# Binding a strand and a helix on a bacterial acetyltransferase

An exposed β-strand offers backbone hydrogen bonds, but a partner must also suit the greasy and charged side chains around it. That is the problem on this ribosomal protein N-acetylase from Pseudomonadota, where a strand lies beside a helix bearing both hydrophobic and acidic residues.

Target: MLIETTDAHFAALIAGGAPEGLTVAEGGVETPEMLEMLRDLSATVGEEFAPNAWMIVEDGEVVGLCSLVRIPYVGDTVMIGYGVAESRRRRGIARRAVADLLDWARADYRVSVVTAETSIHNAPSQRVLEANGFTRSGERTDEEDGELFCWRVEV

Starting 64-residue minibinder: MKKREYEITRPRADGDAYEVTVRFIGPVSRKVTFTVPDLAAAEELVARQIDRHRGDEVRVKRVN

Backbone model:
């Protein structure tokens, strides 16, 4: 399930602890440096678009994070990003988290299209998106991430 | 010291939105893109981010 990541949640995760009432996957969900960047980003985005960041929670445990990485201050298209803790991968968590994100998007009047990008070499992520009804919309080359498939689904 | 890069991208077609991409530079880079209505909104967003993050190293690009 998804729980909106509040500033207090980010602070707890950055400190190496757990948000109140939850546990955290072995090895954590992200580095403290990345968590600080995500906290700053979520606060900035949240001035005009909220919710925009969620914890992925399974059995009371934080097992991953997801967020919006394309923000429609105009328009109706969002892009999602997600990551599952290394210690919790290959358990169907990403597939369920993306399904939950799409349920959120369907209920939000601001959103008509959800997009994502995956490495052309990342078959597991491609299958997660396909299982959730995404279709290929194109390709692009990213300076840092290399060759990417672009995906979309209407909601 | 954190490093950020801001990029304003002009729309390819009339009626399309401008984009502001914020790139966070660190051990693992991340970026976010905002779709905004016009150049003034894009510049205001970038200016607000620069003011908020004065201690960071900043690079600004404009892309046609």
């Amino acid at each position: 399930m998804l729980i909106e990541t509040t500033d207090a949640h980010f602070a707890a995760l950055i400190a190496g602890g757990a948000p109140e009432g939850l546990t955290v996957a072995e090895g954590g969900v992200e580095t403290p440096e990345m968590l600080e960047m995500l906290r700053d980003l979520s606060a900035t985005v949240g001035e005009e678009f909220a919710p925009n960041a969620w914890m992925i929670v399974e059995d009371g445990e934080v097992v991953g994070l997801c967020s919006l990485v394309r923000i429609p201050y105009v328009g109706d298209t969002v892009m999602i990003g997600y990551g599952v803790a290394e210690s919790r991968r290959r358990r169907g968590i990403a597939r369920r988290a993306v399904a939950d994100l799409l349920d959120w998007a369907r209920a939000d009047y601001r959103v008509s299209v959800v997009t994502a990008e995956t490495s052309i070499h990342n078959a597991p992520s491609q299958r997660v998106l396909e299982a959730n009804g995404f279709t290929r919309s194109g390709e692009r080359t990213d300076e840092e991430d290399g060759e990417l498939f672009c995906w979309r689904v209407e909601v | 010291m954190k490093k950020r890069e801001y990029e304003i991208t002009r729309p390819r077609a009339d009626g399309d939105a401008y984009e502001v991409t914020v790139r966070f530079i660190g051990p693992v880079s991340r970026k976010v893109t905002f779709t905004v209505p016009d150049l003034a909104a894009a510049e205001e967003l970038v200016a607000r981010q620069i003011d908020r993050h004065r201690g960071d190293e900043v690079r600004v690009k404009r892309v046609n």

All structures and effects here come from comparing computed models, and none is measured. Each design alters the template, meaning the best binder so far, and substitutions always refer to the binder.

## 1. p.Thr35Tyr

Thr35, on the binder's third strand, hydrogen-bonds to the backbone of target Ile71, Tyr73 and Val74. Would p.Thr35Tyr be predicted to bind less well than the template?

Yes, far less well, and no reliable bound structure emerges. The ring may be too bulky where the backbones meet.

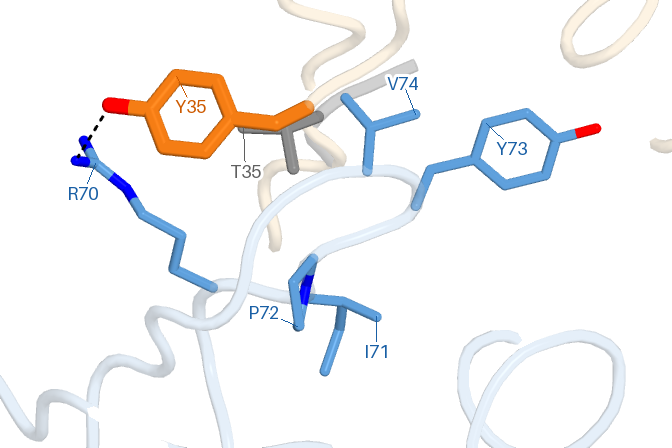
p.Thr35Tyr beside target Arg70 to Val74, with the old side chain gray, the new one orange and target residues blue. Only one of the repeated predictions is pictured each time, with dashes for its possible hydrogen bonds; the discussion ignores those that don't recur across predictions.

## 2. p.Thr35Trp

What is p.Thr35Trp, at the same backbone-pairing position, likely to do to binding?

Likely diminish it greatly, again leaving the placement uncertain. Both aromatics fare badly, suggesting a need for threonine's compact shape or its hydroxyl.

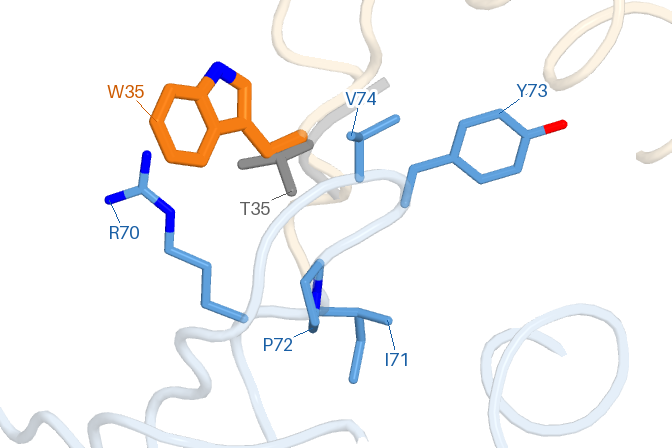
p.Thr35Trp beside target Arg70 to Val74.

## 3. p.Phe34Leu

Phe34, also on the third strand, rests against target Val45, Ile71 and Tyr73. Does p.Phe34Leu make the modelled association less stable?

Yes, it becomes less stable. Of those partners leucine keeps only Ile71, and binder Val32 loses target Val69. Leucine seems too small to bridge the target's helix and strand.

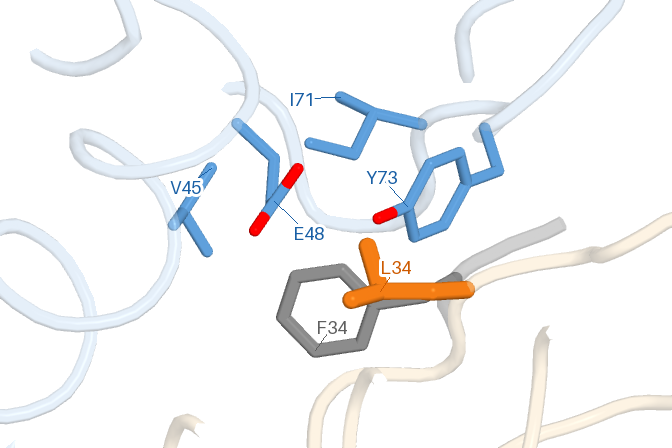
p.Phe34Leu with target Val45, Glu48, Ile71 and Tyr73.

## 4. p.Phe34Met

Is p.Phe34Met, replacing that same bridging ring, predicted to bind better, worse or the same as the template?

Worse. Methionine reaches only target Val45. A flexible hydrophobic chain apparently cannot stand in for a broad, flat ring.

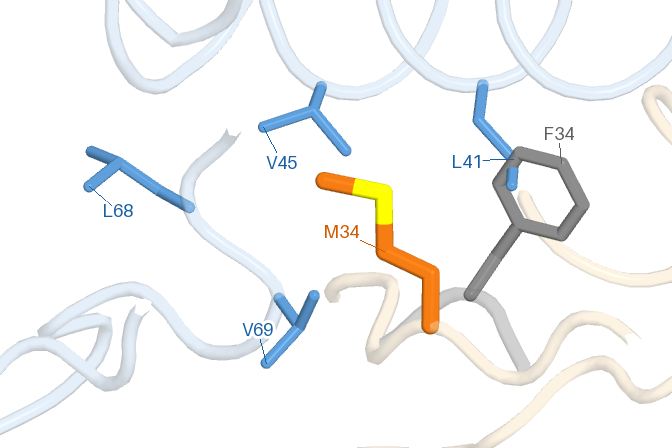
p.Phe34Met with target Leu41, Val45, Leu68 and Val69, the old binder overlaid on the new pose.

## 5. p.Arg4Lys/p.Val32Pro/p.Arg48His

In the binder, loop residue Arg4 grazes target Asp40, strand residue Val32 contacts target Leu41 and Val69, and helix residue Arg48 pairs with target Glu47. How would you describe the expected impact of these three substitutions on binding?

Strongly negative, most likely, with no dependable pose. Proline lacks a backbone NH and could distort the pairing strand, but the three effects cannot be separated.

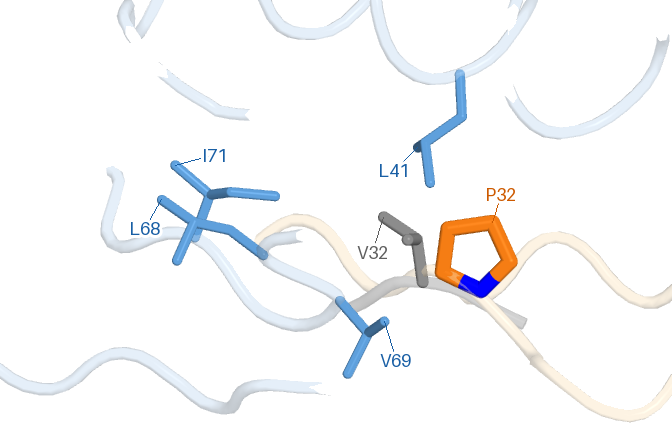
p.Val32Pro with target Leu41, Leu68, Val69 and Ile71.

## 6. p.Arg30Tyr

Arg30, early in the third strand, leans on target Met34. Would swapping in p.Arg30Tyr be a predicted upgrade for binding?

Yes, an upgrade, and it becomes the template. Tyrosine nestles against target Leu38, Leu41 and Val69 and hydrogen-bonds to Ser67. This largely greasy surface probably prefers a ring to a charge.

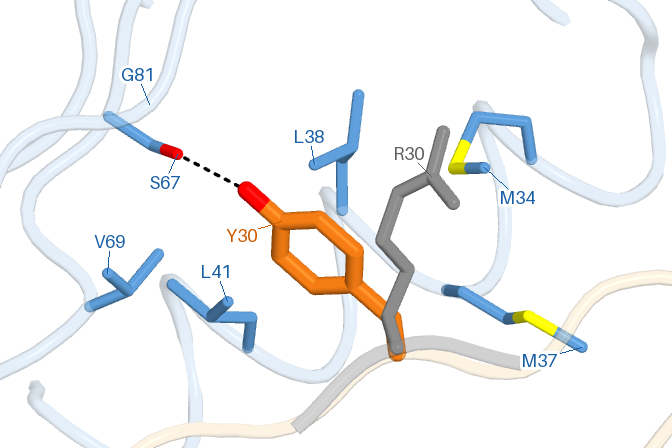
p.Arg30Tyr among target Met34, Met37, Leu38, Leu41, Ser67 and Val69.

## 7. p.Tyr30Met

Tyr30 now supplies that packing and the bond to target Ser67. Would p.Tyr30Met be expected to bind less well than the template?

No, about as well, so tyrosine stays. Methionine contacts target Met34, Met37, Leu38 and Leu41 without the Ser67 bond, suggesting that hydrophobic coverage is what counts.

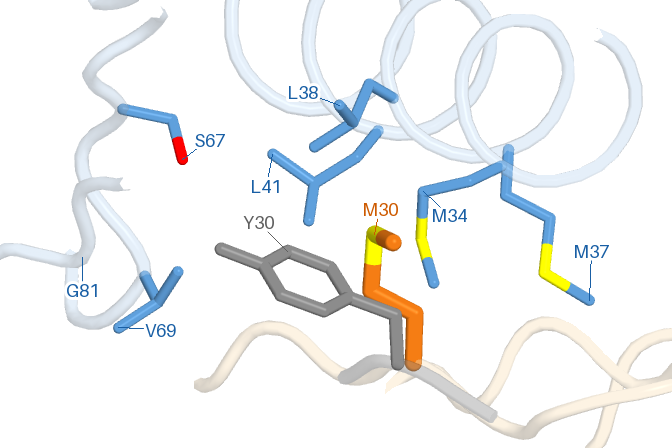
p.Tyr30Met among target Met34, Met37, Leu38, Leu41, Ser67 and Val69.

## 8. p.Phe24Arg

Phe24, on the second strand, lies against target Met37, Asp40 and Leu41. What is p.Phe24Arg likely to do to binding?

Likely enhance it, and the template now carries both Arg24 and Tyr30. Arginine forms a salt bridge with target Asp40. Binder Val22 gains target Thr44, binder Val28 gains target Glu33 and Met37, and Tyr30 leaves target Leu38 and Val69. The benefit may lie in this repacking rather than the charge.

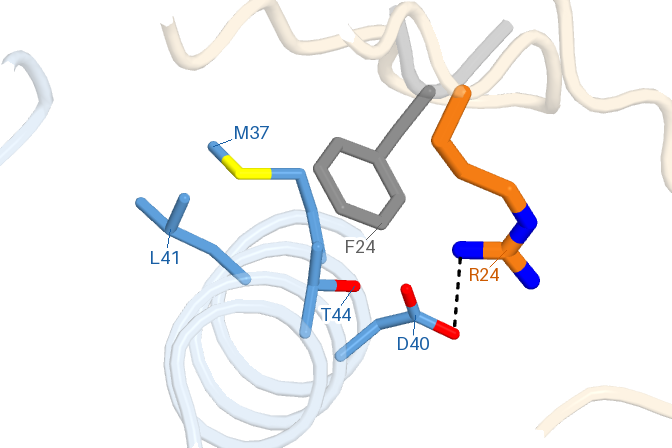
p.Phe24Arg with target Met37, Asp40, Leu41 and Thr44.

## 9. p.Glu19Val

Glu19, on the second strand, forms a salt bridge with target Arg70. Does p.Glu19Val make the modelled association less stable?

No, stability is about the same, and Glu19 is retained. Valine makes no lasting target contact. The ion pair may be worth little because water competes for both charges.

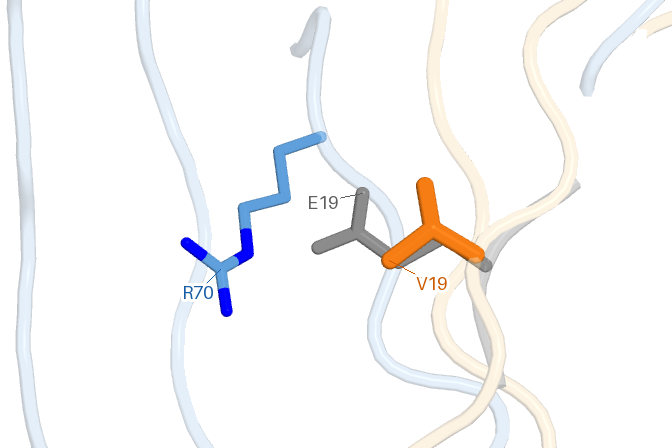
p.Glu19Val near target Arg70.

## 10. p.Tyr30Gln

In the current template, Tyr30 packs against target Met37, Asp40 and Leu41 and hydrogen-bonds to Asp40 and Thr44. Is p.Tyr30Gln predicted to bind better, worse or the same?

Much worse. Glutamine touches only target Met34 and Met37. It resembles the tolerated methionine in size, so its polarity is the likely problem.

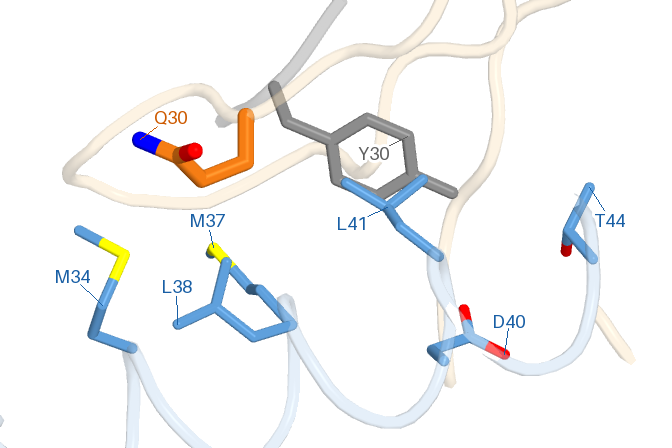
p.Tyr30Gln with target Met34, Met37, Leu38, Asp40, Leu41 and Thr44.

## 11. p.Val36Trp

Val36, at the end of the third strand, touches target Tyr73. How would you describe the expected impact of p.Val36Trp on binding?

Very negative, most likely. Tryptophan still touches Tyr73, and other contacts appear, but binder Val22 and Phe34 both lose target Thr44. The bulk may nudge the binder off the helix, though the contacts do not fully explain so large a drop.

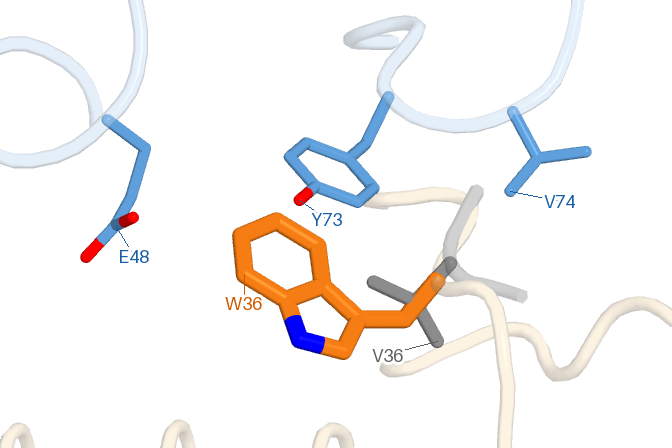
p.Val36Trp with target Glu48, Tyr73 and Val74.

## 12. p.Tyr30Arg

Tyr30 sits against the target helix from Met37 to Thr44. With Arg24 present, would restoring the original residue through p.Tyr30Arg be a predicted upgrade?

No, a downgrade. Arginine contacts target Met34 and Leu38 instead, and binder Val22 and Val28 lose the contacts gained in design 8. Again, a polar tip seems poorly suited here.

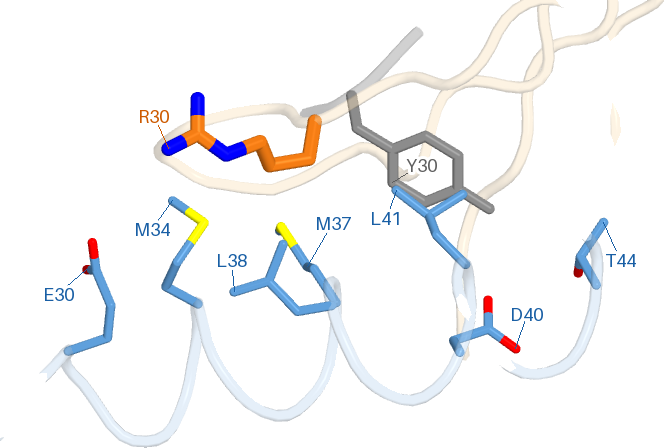
p.Tyr30Arg with target Met34, Met37, Leu38, Asp40, Leu41 and Thr44.

## 13. p.Arg24Glu

Arg24 pairs with target Asp40. Would p.Arg24Glu be predicted to bind less well than the template?

No, about as well, and Arg24 stays. Glutamate puts a like charge near Asp40, which also loses its bonds to binder Arg4 and Tyr30. The contacts do not explain this tolerance, but it suggests that removing phenylalanine mattered more in design 8 than adding a salt bridge.

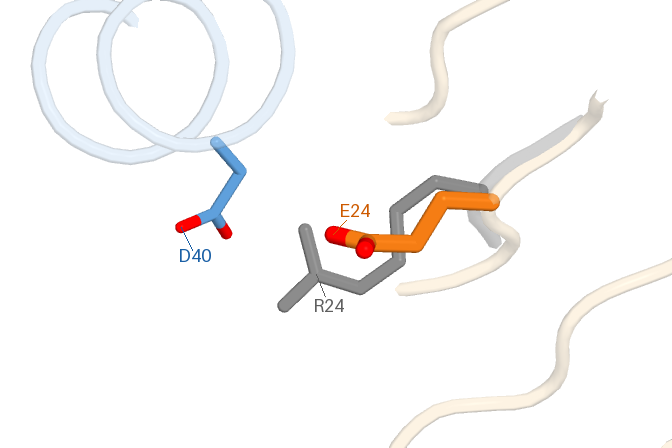
p.Arg24Glu beside target Asp40.

## 14. p.Phe34Glu

Phe34 now contacts target Thr44, Val45, Ile71 and Tyr73. What is p.Phe34Glu likely to do to binding?

Likely diminish it sharply, and no trustworthy complex is predicted. Burying a carboxylate among these mostly nonpolar groups would probably be costly.

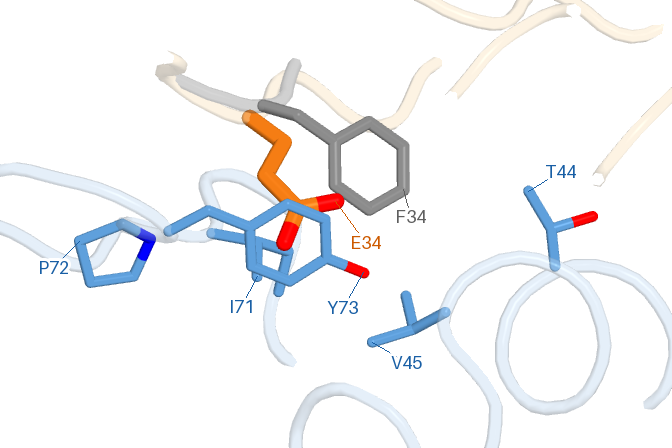
p.Phe34Glu overlaid on the earlier design's pose, with target Thr44, Val45, Ile71, Pro72 and Tyr73.

## 15. p.Phe34Val

Does p.Phe34Val, replacing the same ring between the target's helix and strand, make the modelled association less stable?

Yes, far less stable. Valine reaches only target Tyr73. Although it suits β-strands, it is presumably too short to span the gap.

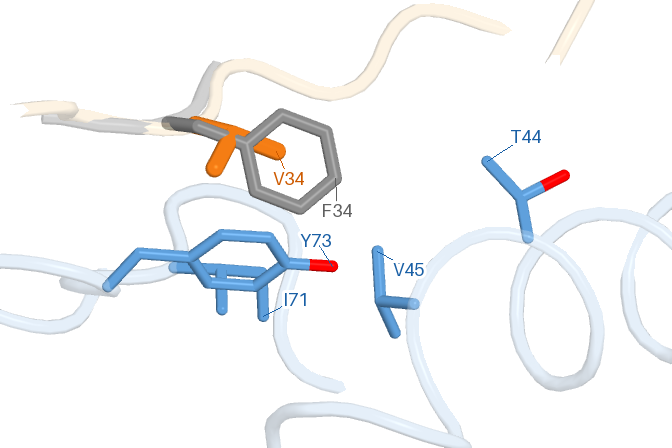
p.Phe34Val with target Thr44, Val45, Ile71 and Tyr73.

## 16. p.Pro11Arg/p.Ala17Thr/p.Thr33Ile

Pro11, on the first strand, has no regular target contact. Ala17, on the second, brushes target Val74, and Thr33, on the third, pairs with the backbone of target Val69 and Ile71. Is the combined variant predicted to bind better, worse or the same as the template?

Better, and it is carried forward. Ile33 keeps the backbone bonds and packs against target Arg70, Thr17 settles against target Val74, and Arg11 makes no steady contact. Binder Tyr6 also gains a hydrogen bond to target Asp40. Extra packing along the target strand could explain the gain, but no single substitution can be credited.

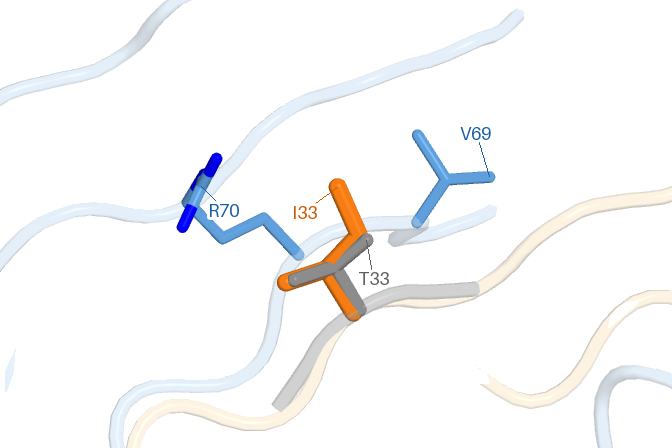
p.Thr33Ile with target Val69 and Arg70.

## What this target wants

The best design carries p.Pro11Arg/p.Ala17Thr/p.Phe24Arg/p.Arg30Tyr/p.Thr33Ile and is predicted to bind far better than the start, with a confidently modelled interface.

Final sequence: MKKREYEITRRRADGDTYEVTVRRIGPVSYKVIFTVPDLAAAEELVARQIDRHRGDEVRVKRVN

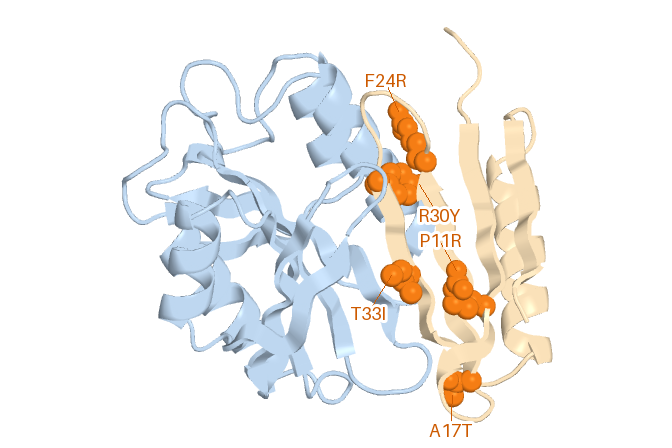
The final complex, with the target pale blue, the binder pale orange and side chains that differ from the start as orange spheres.

The predictions favor a binder whose third strand pairs, through positions 33 and 35, with target Val69 to Val74, while positions 30, 32 and 34 cover the hydrophobic surface beside it. Position 34 wants phenylalanine over every alternative tried. Position 30 wants tyrosine, with methionine comparable in the one setting tested. Compact residues suit the strand's end, with threonine at 35 and valine at 36, while Ile33, Thr17 and Arg11 are supported only as a group.

Charge pairing seems secondary, since position 24 accepts either sign and the salt bridge at 19 is dispensable. The models disfavor bulky aromatics at 35 or 36, smaller or charged residues at 34, glutamine or arginine at 30 and, more tentatively, proline in the pairing strand.